Questions on a Nanobody for a Flavobacteriales Transporter

The target is a transporter from Flavobacteriales; the sequence may be one domain of it.

Target sequence: MRHSKKLFLYVLLLFTSHTFSQGRVDGFYKGKGKTEVVLGGGAQLEGNYFAGRDKVGVSRNIFYGNLFVAMGLLDQLDVYLAVPYISINDVMSVQDGSVFVKMKLLERSIGAGNFSLSFAAGYSAPLAPYQTEGLNAIGQLTKMWDFRPVVHYSTDKWFGTFQAAFNPKSDPTPDAMGAALKFGQAGASFYWDAWYEYQYSFGGLDYRGTPTPSTFKQLGVDYHKVGVTAYKPIFERLGAYVAFSYALTGRNIGQGPGFHGGVVLKSGN

Starting nanobody: QVQLQESGGGLVQAGGSLRLSCAASGSIDRFLGMTWYRQAPGKQREWVATMFSNGKILYASSVEGRFTLSRDNAKNTVYLQMNSLKPEDTAVYYCNLETSKHHYWGQGTQVTVSS

Co-folded model of the target and the binder:
């Protein structure tokens, strides 16, 4: 006998880096004909920066906004759209827009839960000719593909998700790979997760390194980030979330606490 | 507006020393870092050393152990002490100030190391 499971579909795009935004997908699906719109924002209050891997004291106040749209075309097929807006100190712009398609390839009952394997493919590109140079750079003006297998296991009480990502990027920005782990509970009236995200760039140059980059577009960005999210439905088609993130260490990236929040609007049929 | 004035360049024999100064004048918004670059004829500009606002200093591998960056906060001046100079250190040396809003560049000072 199959139990009905209320699934609150949350996709949190954490723009925790001033230079590189990678869309993140999860192991949940919206359902055929359902749409979710997230209007989010937050601040990242950085007191450190990694010049290459050397921690230096650079203060940056990052404020951002985020529009995210998720559409269930089929029960096993979602499409995502993201548009971030970023302000670093006095420099601001819309950053990179992205589109993802995610398809469930395999689903099986295993033990007390459900296992699924999905594959997502995405593309992102700059939406404006924003500043790429200096410590206040918005990003790298990079076109990027994202290819990511997603493994998801869920029970009535908890879920876990693992993702790997491969990111070919336009020259001169180095290609990257990543991984993410998420664990949490997706209940009927409350959702929470804790997550870990990793990015590794294949080569690239370092800020204040040898050889010296001629442009920030050449920087390799690596990071280890952690965070938590909590979400609660308020009305039938409206919910709200709060989140926290922190970069534990990295390469050519800022470090400081990130505080996020927003509203989630859902539409059916 | 910020203006940067480099001084202290000159001609020196190999093995000698020079001390470069970079003095900042004008209204400075939040300081992020001050950097020395150098450029030899026919070559691209090369990073030499950077002092960040928290006092952390990074050096290029080609000069580490020989060059020392220091700051006099009262005078808004950063110094580059260059010891054990080699002919390959011959270049025009430029200072650069990065603030929360802008990059500023000096006009440069010539360093010539004869063998």

Every structure and outcome here is a computer model's prediction, not a laboratory measurement. Residues are numbered sequentially along each chain, and "the parent" is the best design so far.

1. Q: In the parent, the nanobody's Ser100, in CDR3, uses its backbone to hydrogen-bond target Asn136. The swap is S100F. Does S100F confer improved predicted recognition of the target?
A: No, recognition is predicted to worsen, and the parent stays. The model settles on no trustworthy pose, so there are no new contacts to read. Phe is large and nonpolar, and probably suits this polar spot poorly.

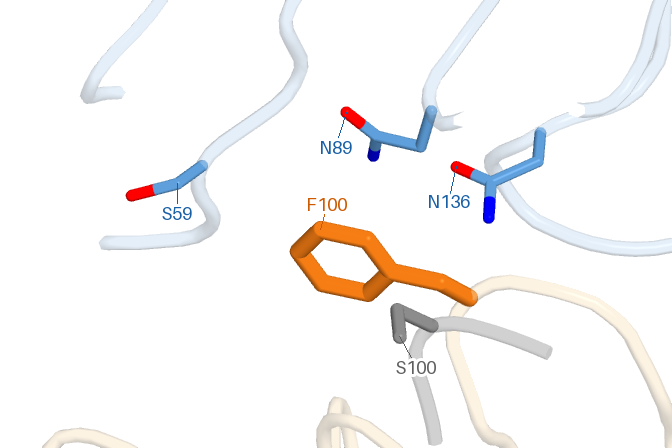
S100F near target residues Ser59, Asn89 and Asn136, with the old side chain gray, the new one orange and the target's residues blue. These views use one predicted model apiece and draw its polar contacts as dashes; some don't hold up in repeat predictions, and the text doesn't count them.

2. Q: Glu98, also in CDR3, hydrogen-bonds the backbone of target Leu135 through its side chain and packs against that residue. The swap is E98I. Up, down, or flat: predicted binding after E98I?
A: Far down, so the parent is kept. The mutant's pose is too uncertain to give contacts. Ile cannot form a side-chain hydrogen bond, which is a likely part of the loss.

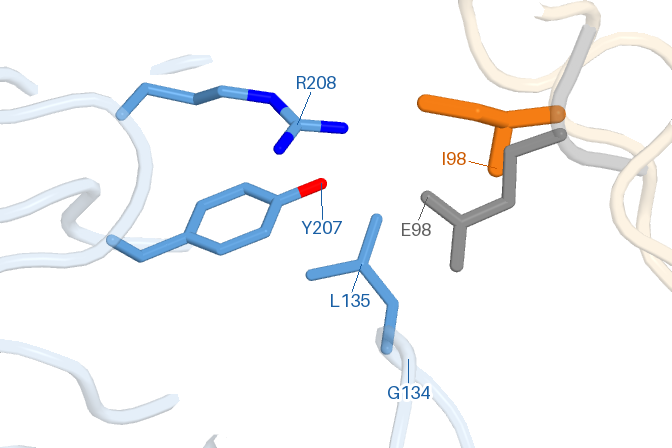
E98I laid onto the parent's pose, with target residues Gly134, Leu135, Tyr207 and Arg208.

3. Q: Now two swaps together, T50Y + E98V. Thr50, in CDR2, hydrogen-bonds target Arg208; Glu98 holds Leu135 as before. Is predicted binding gained or reduced with T50Y + E98V?
A: Reduced, by a large margin, and the parent stands. Again no reliable pose emerges. Val, like Ile, has no polar group to replace Glu98's, but Tyr50 is also much bulkier than Thr, and this mutant cannot divide the blame.

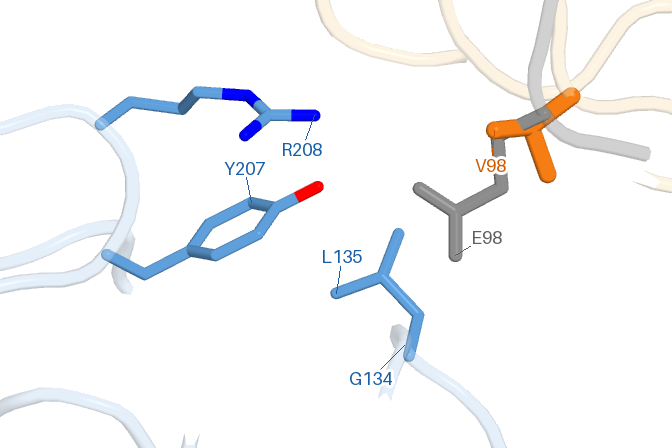
E98V laid onto the parent's pose, with target residues Gly134, Leu135, Tyr207 and Arg208.

4. Q: Asn54, in CDR2, packs on target Gly57 and hydrogen-bonds its backbone through the side chain. The swap is N54M. Pick the right word for the N54M mutant's predicted binding: stronger or weaker?
A: Weaker, and by a lot; the parent carries on. The model offers no dependable contacts for Met54. Its longer, nonpolar side chain is perhaps a poor fit beside Gly57.

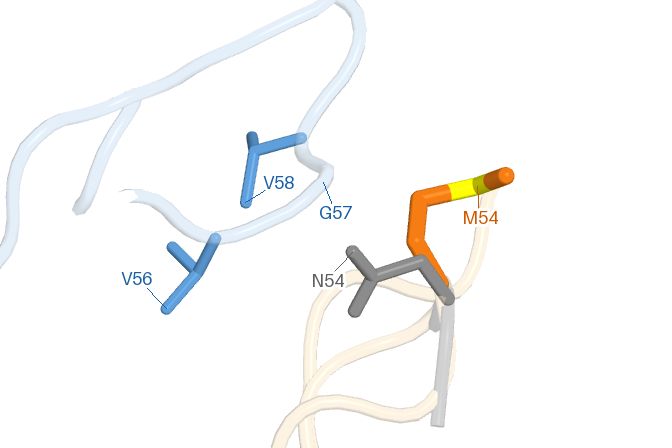
N54M laid onto the parent's pose, with target residues Val56, Gly57 and Val58.

5. Q: Return to Thr50 and its hydrogen bond to target Arg208, this time with one swap, T50R. What happens to predicted binding in the T50R mutant?
A: It likely goes far down, and the parent remains. No pose is firm enough to interpret. Arg50 would bring a positive charge towards the positively charged Arg208, so repulsion is a reasonable suspicion.

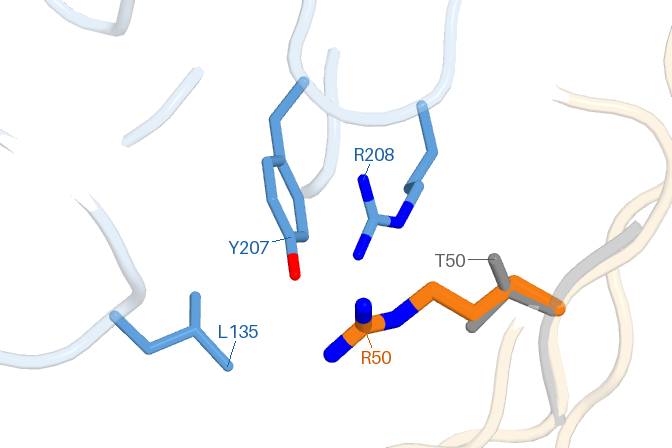
T50R laid onto the parent's pose, with target residues Leu135, Tyr207 and Arg208.

6. Q: Another pair, E98L + K101H. Glu98 has its hydrogen bond and packing at Leu135, while Lys101, further along CDR3, only grazes target Asp90. Does E98L + K101H confer improved predicted recognition of the target?
A: No, recognition is predicted to worsen greatly, and the parent stays. The pose is unreliable at both positions. Leu98 gives up Glu's charge and hydrogen bonding, a plausible cause, though His101's share cannot be separated.

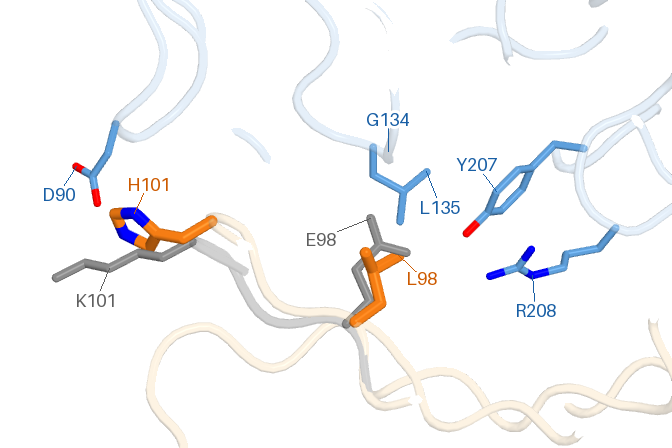
E98L + K101H laid onto the parent's pose, with target residues Asp90, Gly134, Leu135, Tyr207 and Arg208.

7. Q: Leu32, in CDR1, packs on target Leu135, one nonpolar side chain against another. The swap is L32K. Up, down, or flat: predicted binding after L32K?
A: Far down; the parent is unchanged. The model commits to no clear placement. Lys carries a charge that a nonpolar neighbor like Leu135 cannot satisfy, which probably hurts.

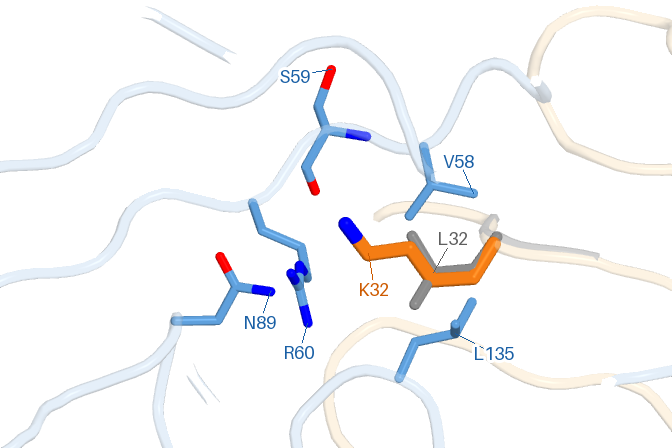
L32K laid onto the parent's pose, with target residues Val58, Ser59, Arg60, Asn89 and Leu135.

8. Q: Phe52, in CDR2, packs across target Val56, Val58 and Tyr207. The swap is F52L, nonpolar for nonpolar. Is predicted binding gained or reduced with F52L?
A: Reduced, and severely, so the parent holds its place. No confident contacts can be assigned to Leu52. Leu is smaller and lacks the aromatic ring, so it likely covers these three residues less well.

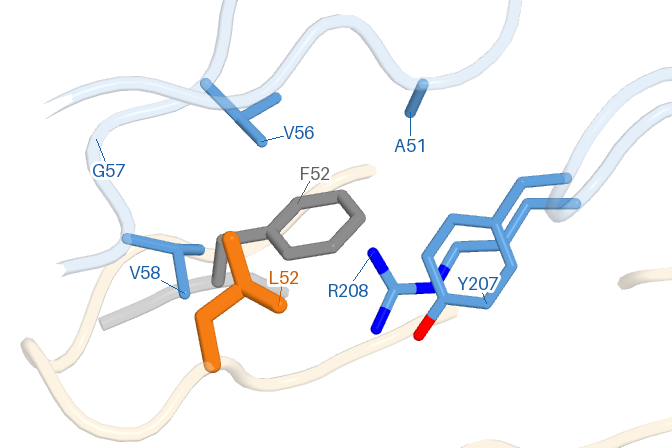
F52L with target residues Ala51, Val56, Gly57, Val58, Tyr207 and Arg208.

9. Q: Leu58, at the far end of CDR2, packs on target Asp54. The swap is L58P. Pick the right word for the L58P mutant's predicted binding: stronger or weaker?
A: Weaker, by a wide margin; the parent goes forward as it was. The pose cannot be trusted. Pro is smaller than Leu and stiffens the backbone, and either property might cost the contact.

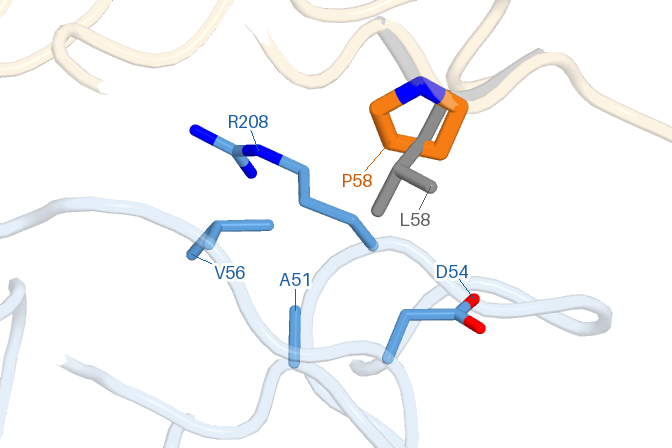
L58P laid onto the parent's pose, with target residues Ala51, Asp54, Val56 and Arg208.

10. Q: Two swaps in CDR3, S100T + H102G. Ser100 makes its backbone hydrogen bond to target Asn136; His102 has no steady contact with the target. What happens to predicted binding in the S100T + H102G mutant?
A: It likely goes up, and this mutant becomes the new parent. Thr100 keeps the backbone bond to Asn136, packs on Asn89, and gains hydrogen bonds to Asp90, one of them backbone to backbone. Gly102 just brushes Asn136. Elsewhere, Phe52 now also packs on Leu135 and Thr99's backbone bonds Asn136, while Ser53 loses its hydrogen bond to Gly57's backbone. Thr is still small and polar, which probably suits these neighbors, but the two swaps share the credit.

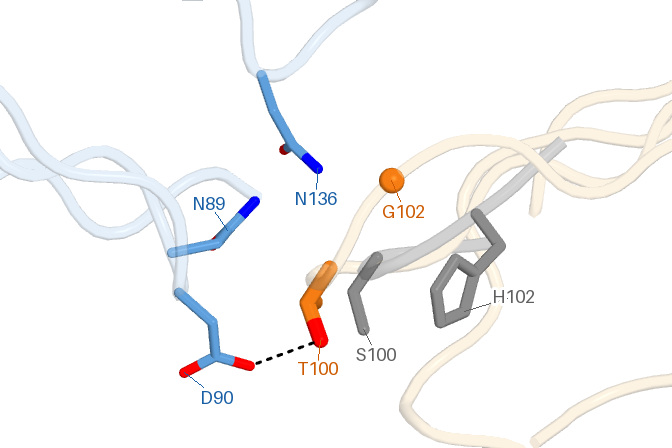
S100T + H102G with target residues Asn89, Asp90 and Asn136.

11. Q: In the new parent, Glu98 packs on target Gly134 and Leu135 and still hydrogen-bonds Leu135's backbone, and Gly102 lies lightly by Asn136. The swaps are E98Y + G102Y. Does E98Y + G102Y confer improved predicted recognition of the target?
A: No, recognition is predicted to worsen sharply, and the parent stays. No usable pose results. Tyr98 can still hydrogen-bond but lacks Glu's negative charge, and two bulky rings arrive at once; which swap does the harm is unresolved.

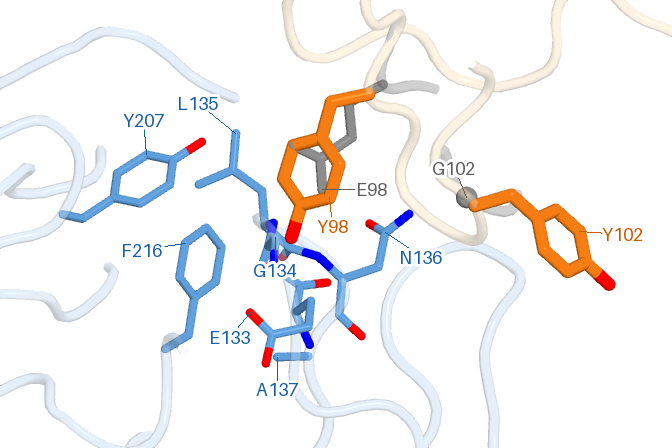
E98Y + G102Y laid onto the parent's pose, with target residues Glu133, Gly134, Leu135, Asn136, Ala137, Tyr207 and Phe216.

12. Q: Asn54 now packs on target Gly57, without the side-chain hydrogen bond seen at the start. The swap is N54L. Up, down, or flat: predicted binding after N54L?
A: Far down, and the parent is retained. The model gives Leu54 no credible contacts. As with Met, a bulky nonpolar side chain seems unwelcome next to Gly57.

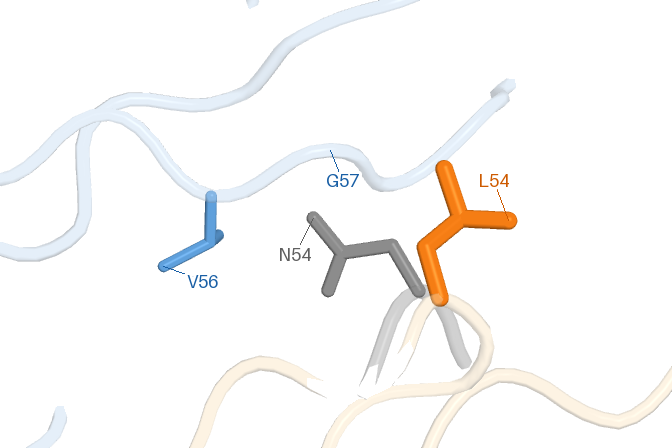
N54L laid onto the parent's pose, with target residues Val56 and Gly57.

13. Q: Arg30, in CDR1, touches target Ser59, Asn61 and Asn89 only lightly. The swap is R30V. Is predicted binding gained or reduced with R30V?
A: Reduced, and heavily; the parent survives. No pose is clear enough to read. Val loses Arg's length, charge and hydrogen bonding beside polar residues, but such light contacts do not fully explain so large a drop.

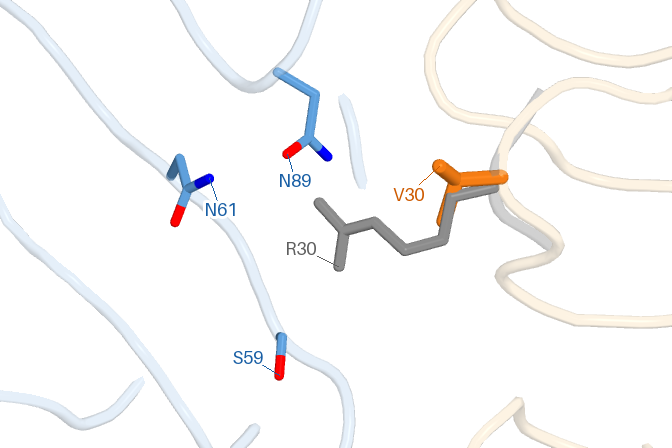
R30V laid onto the parent's pose, with target residues Ser59, Asn61 and Asn89.

14. Q: Asn54 again, packed on target Gly57. The swap is N54G, which removes the side chain altogether. Pick the right word for the N54G mutant's predicted binding: stronger or weaker?
A: Stronger, and this mutant is the new parent. Gly54 forms a backbone-to-backbone hydrogen bond with Gly57. With no side chain in the way, the two backbones can probably meet more easily.

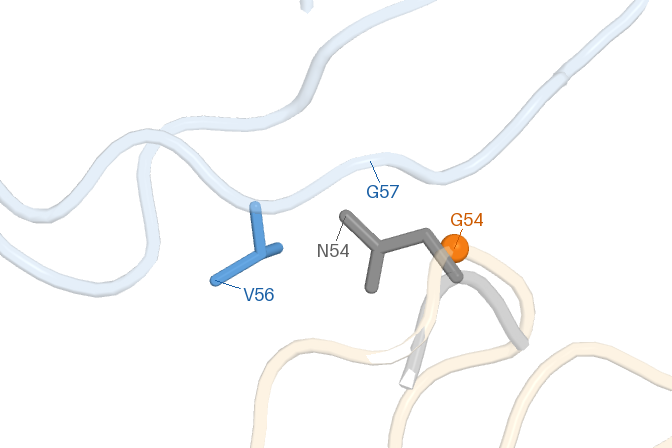
N54G with target residues Val56 and Gly57.

15. Q: His103, late in CDR3, has only slight contact with target Glu133 and Gly134. The swap is H103M. What happens to predicted binding in the H103M mutant?
A: It likely goes up, and this mutant takes over as parent. Met103 packs on Glu133. Elsewhere, Thr35 packs on Arg208, Trp47's backbone hydrogen-bonds Thr212 and Glu98 hydrogen-bonds Tyr207, while Phe52 loses its packing on Leu135 and Glu98 its packing on Gly134. Met's long, flexible side chain probably makes fuller contact here than His does.

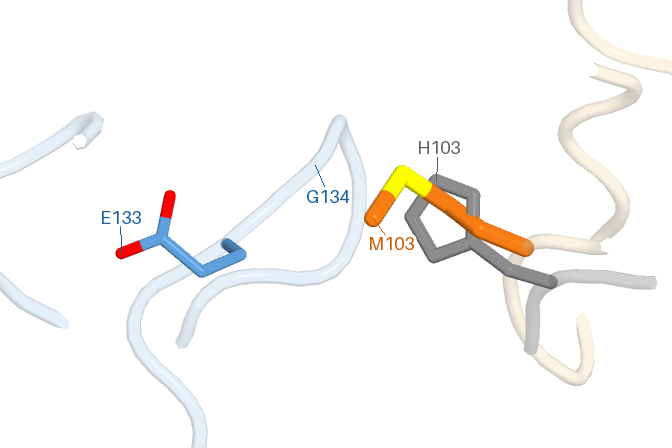
H103M with target residues Glu133 and Gly134.

16. Q: Leu58 now packs on both Asp54 and Val56 of the target. The swap is L58Q. Does L58Q confer improved predicted recognition of the target?
A: No, recognition is predicted to worsen greatly, and the parent stays. Yet Gln58 hydrogen-bonds Arg208, Tyr37 packs on Thr212 and Glu98 packs on Gly134. Losing Leu's nonpolar packing may matter more, but the contacts alone do not account for the size of the fall.

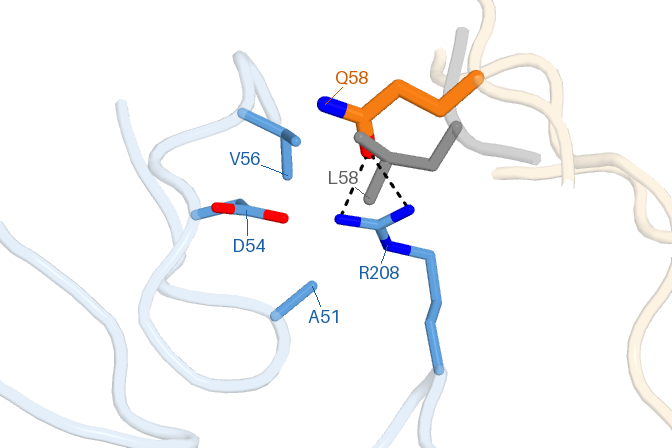
L58Q with target residues Ala51, Asp54, Val56 and Arg208.

The overall best is the H103M mutant, which carries N54G, S100T, H102G and H103M, and is predicted to bind far better than the starting nanobody.

Final nanobody: QVQLQESGGGLVQAGGSLRLSCAASGSIDRFLGMTWYRQAPGKQREWVATMFSGGKILYASSVEGRFTLSRDNAKNTVYLQMNSLKPEDTAVYYCNLETTKGMYWGQGTQVTVSS

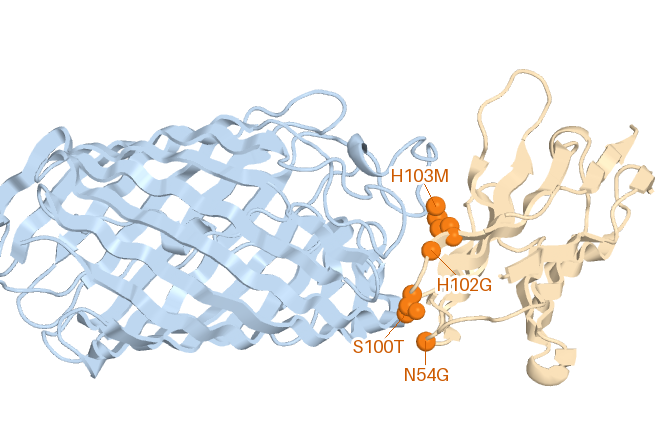
The whole final complex, with the target pale blue, the binder pale orange and the side chains that differ from the start shown as orange spheres.

What does this target want from a binder? The predictions favor a negative charge facing target Arg208: in the final design, Glu98 pairs with it while also bonding Leu135's backbone and Tyr207. Ile alone fails at position 98, and Val, Leu and Tyr fail in company with other swaps. Thr50 also bonds Arg208; a positive charge there is best avoided, and Tyr is doubtful, having been tried only alongside E98V.

The nonpolar patch favors Phe52 over Val56, Val58 and Tyr207, Leu32 against Val58 and Leu135, and Leu58 by Asp54 and Val56. Shrinking Phe52 to Leu, charging position 32, or placing Pro or Gln at 58 is predicted to cost a great deal.

Beside Gly57, position 54 favors Gly over Asn, and Met and Leu are poor choices. At position 100, small, polar Thr looks suitable near Asn89, Asp90 and Asn136, though it came with Gly102; Phe is best avoided. Met103 is favored against Glu133, and Arg30 is worth keeping near Ser59 and Asn89.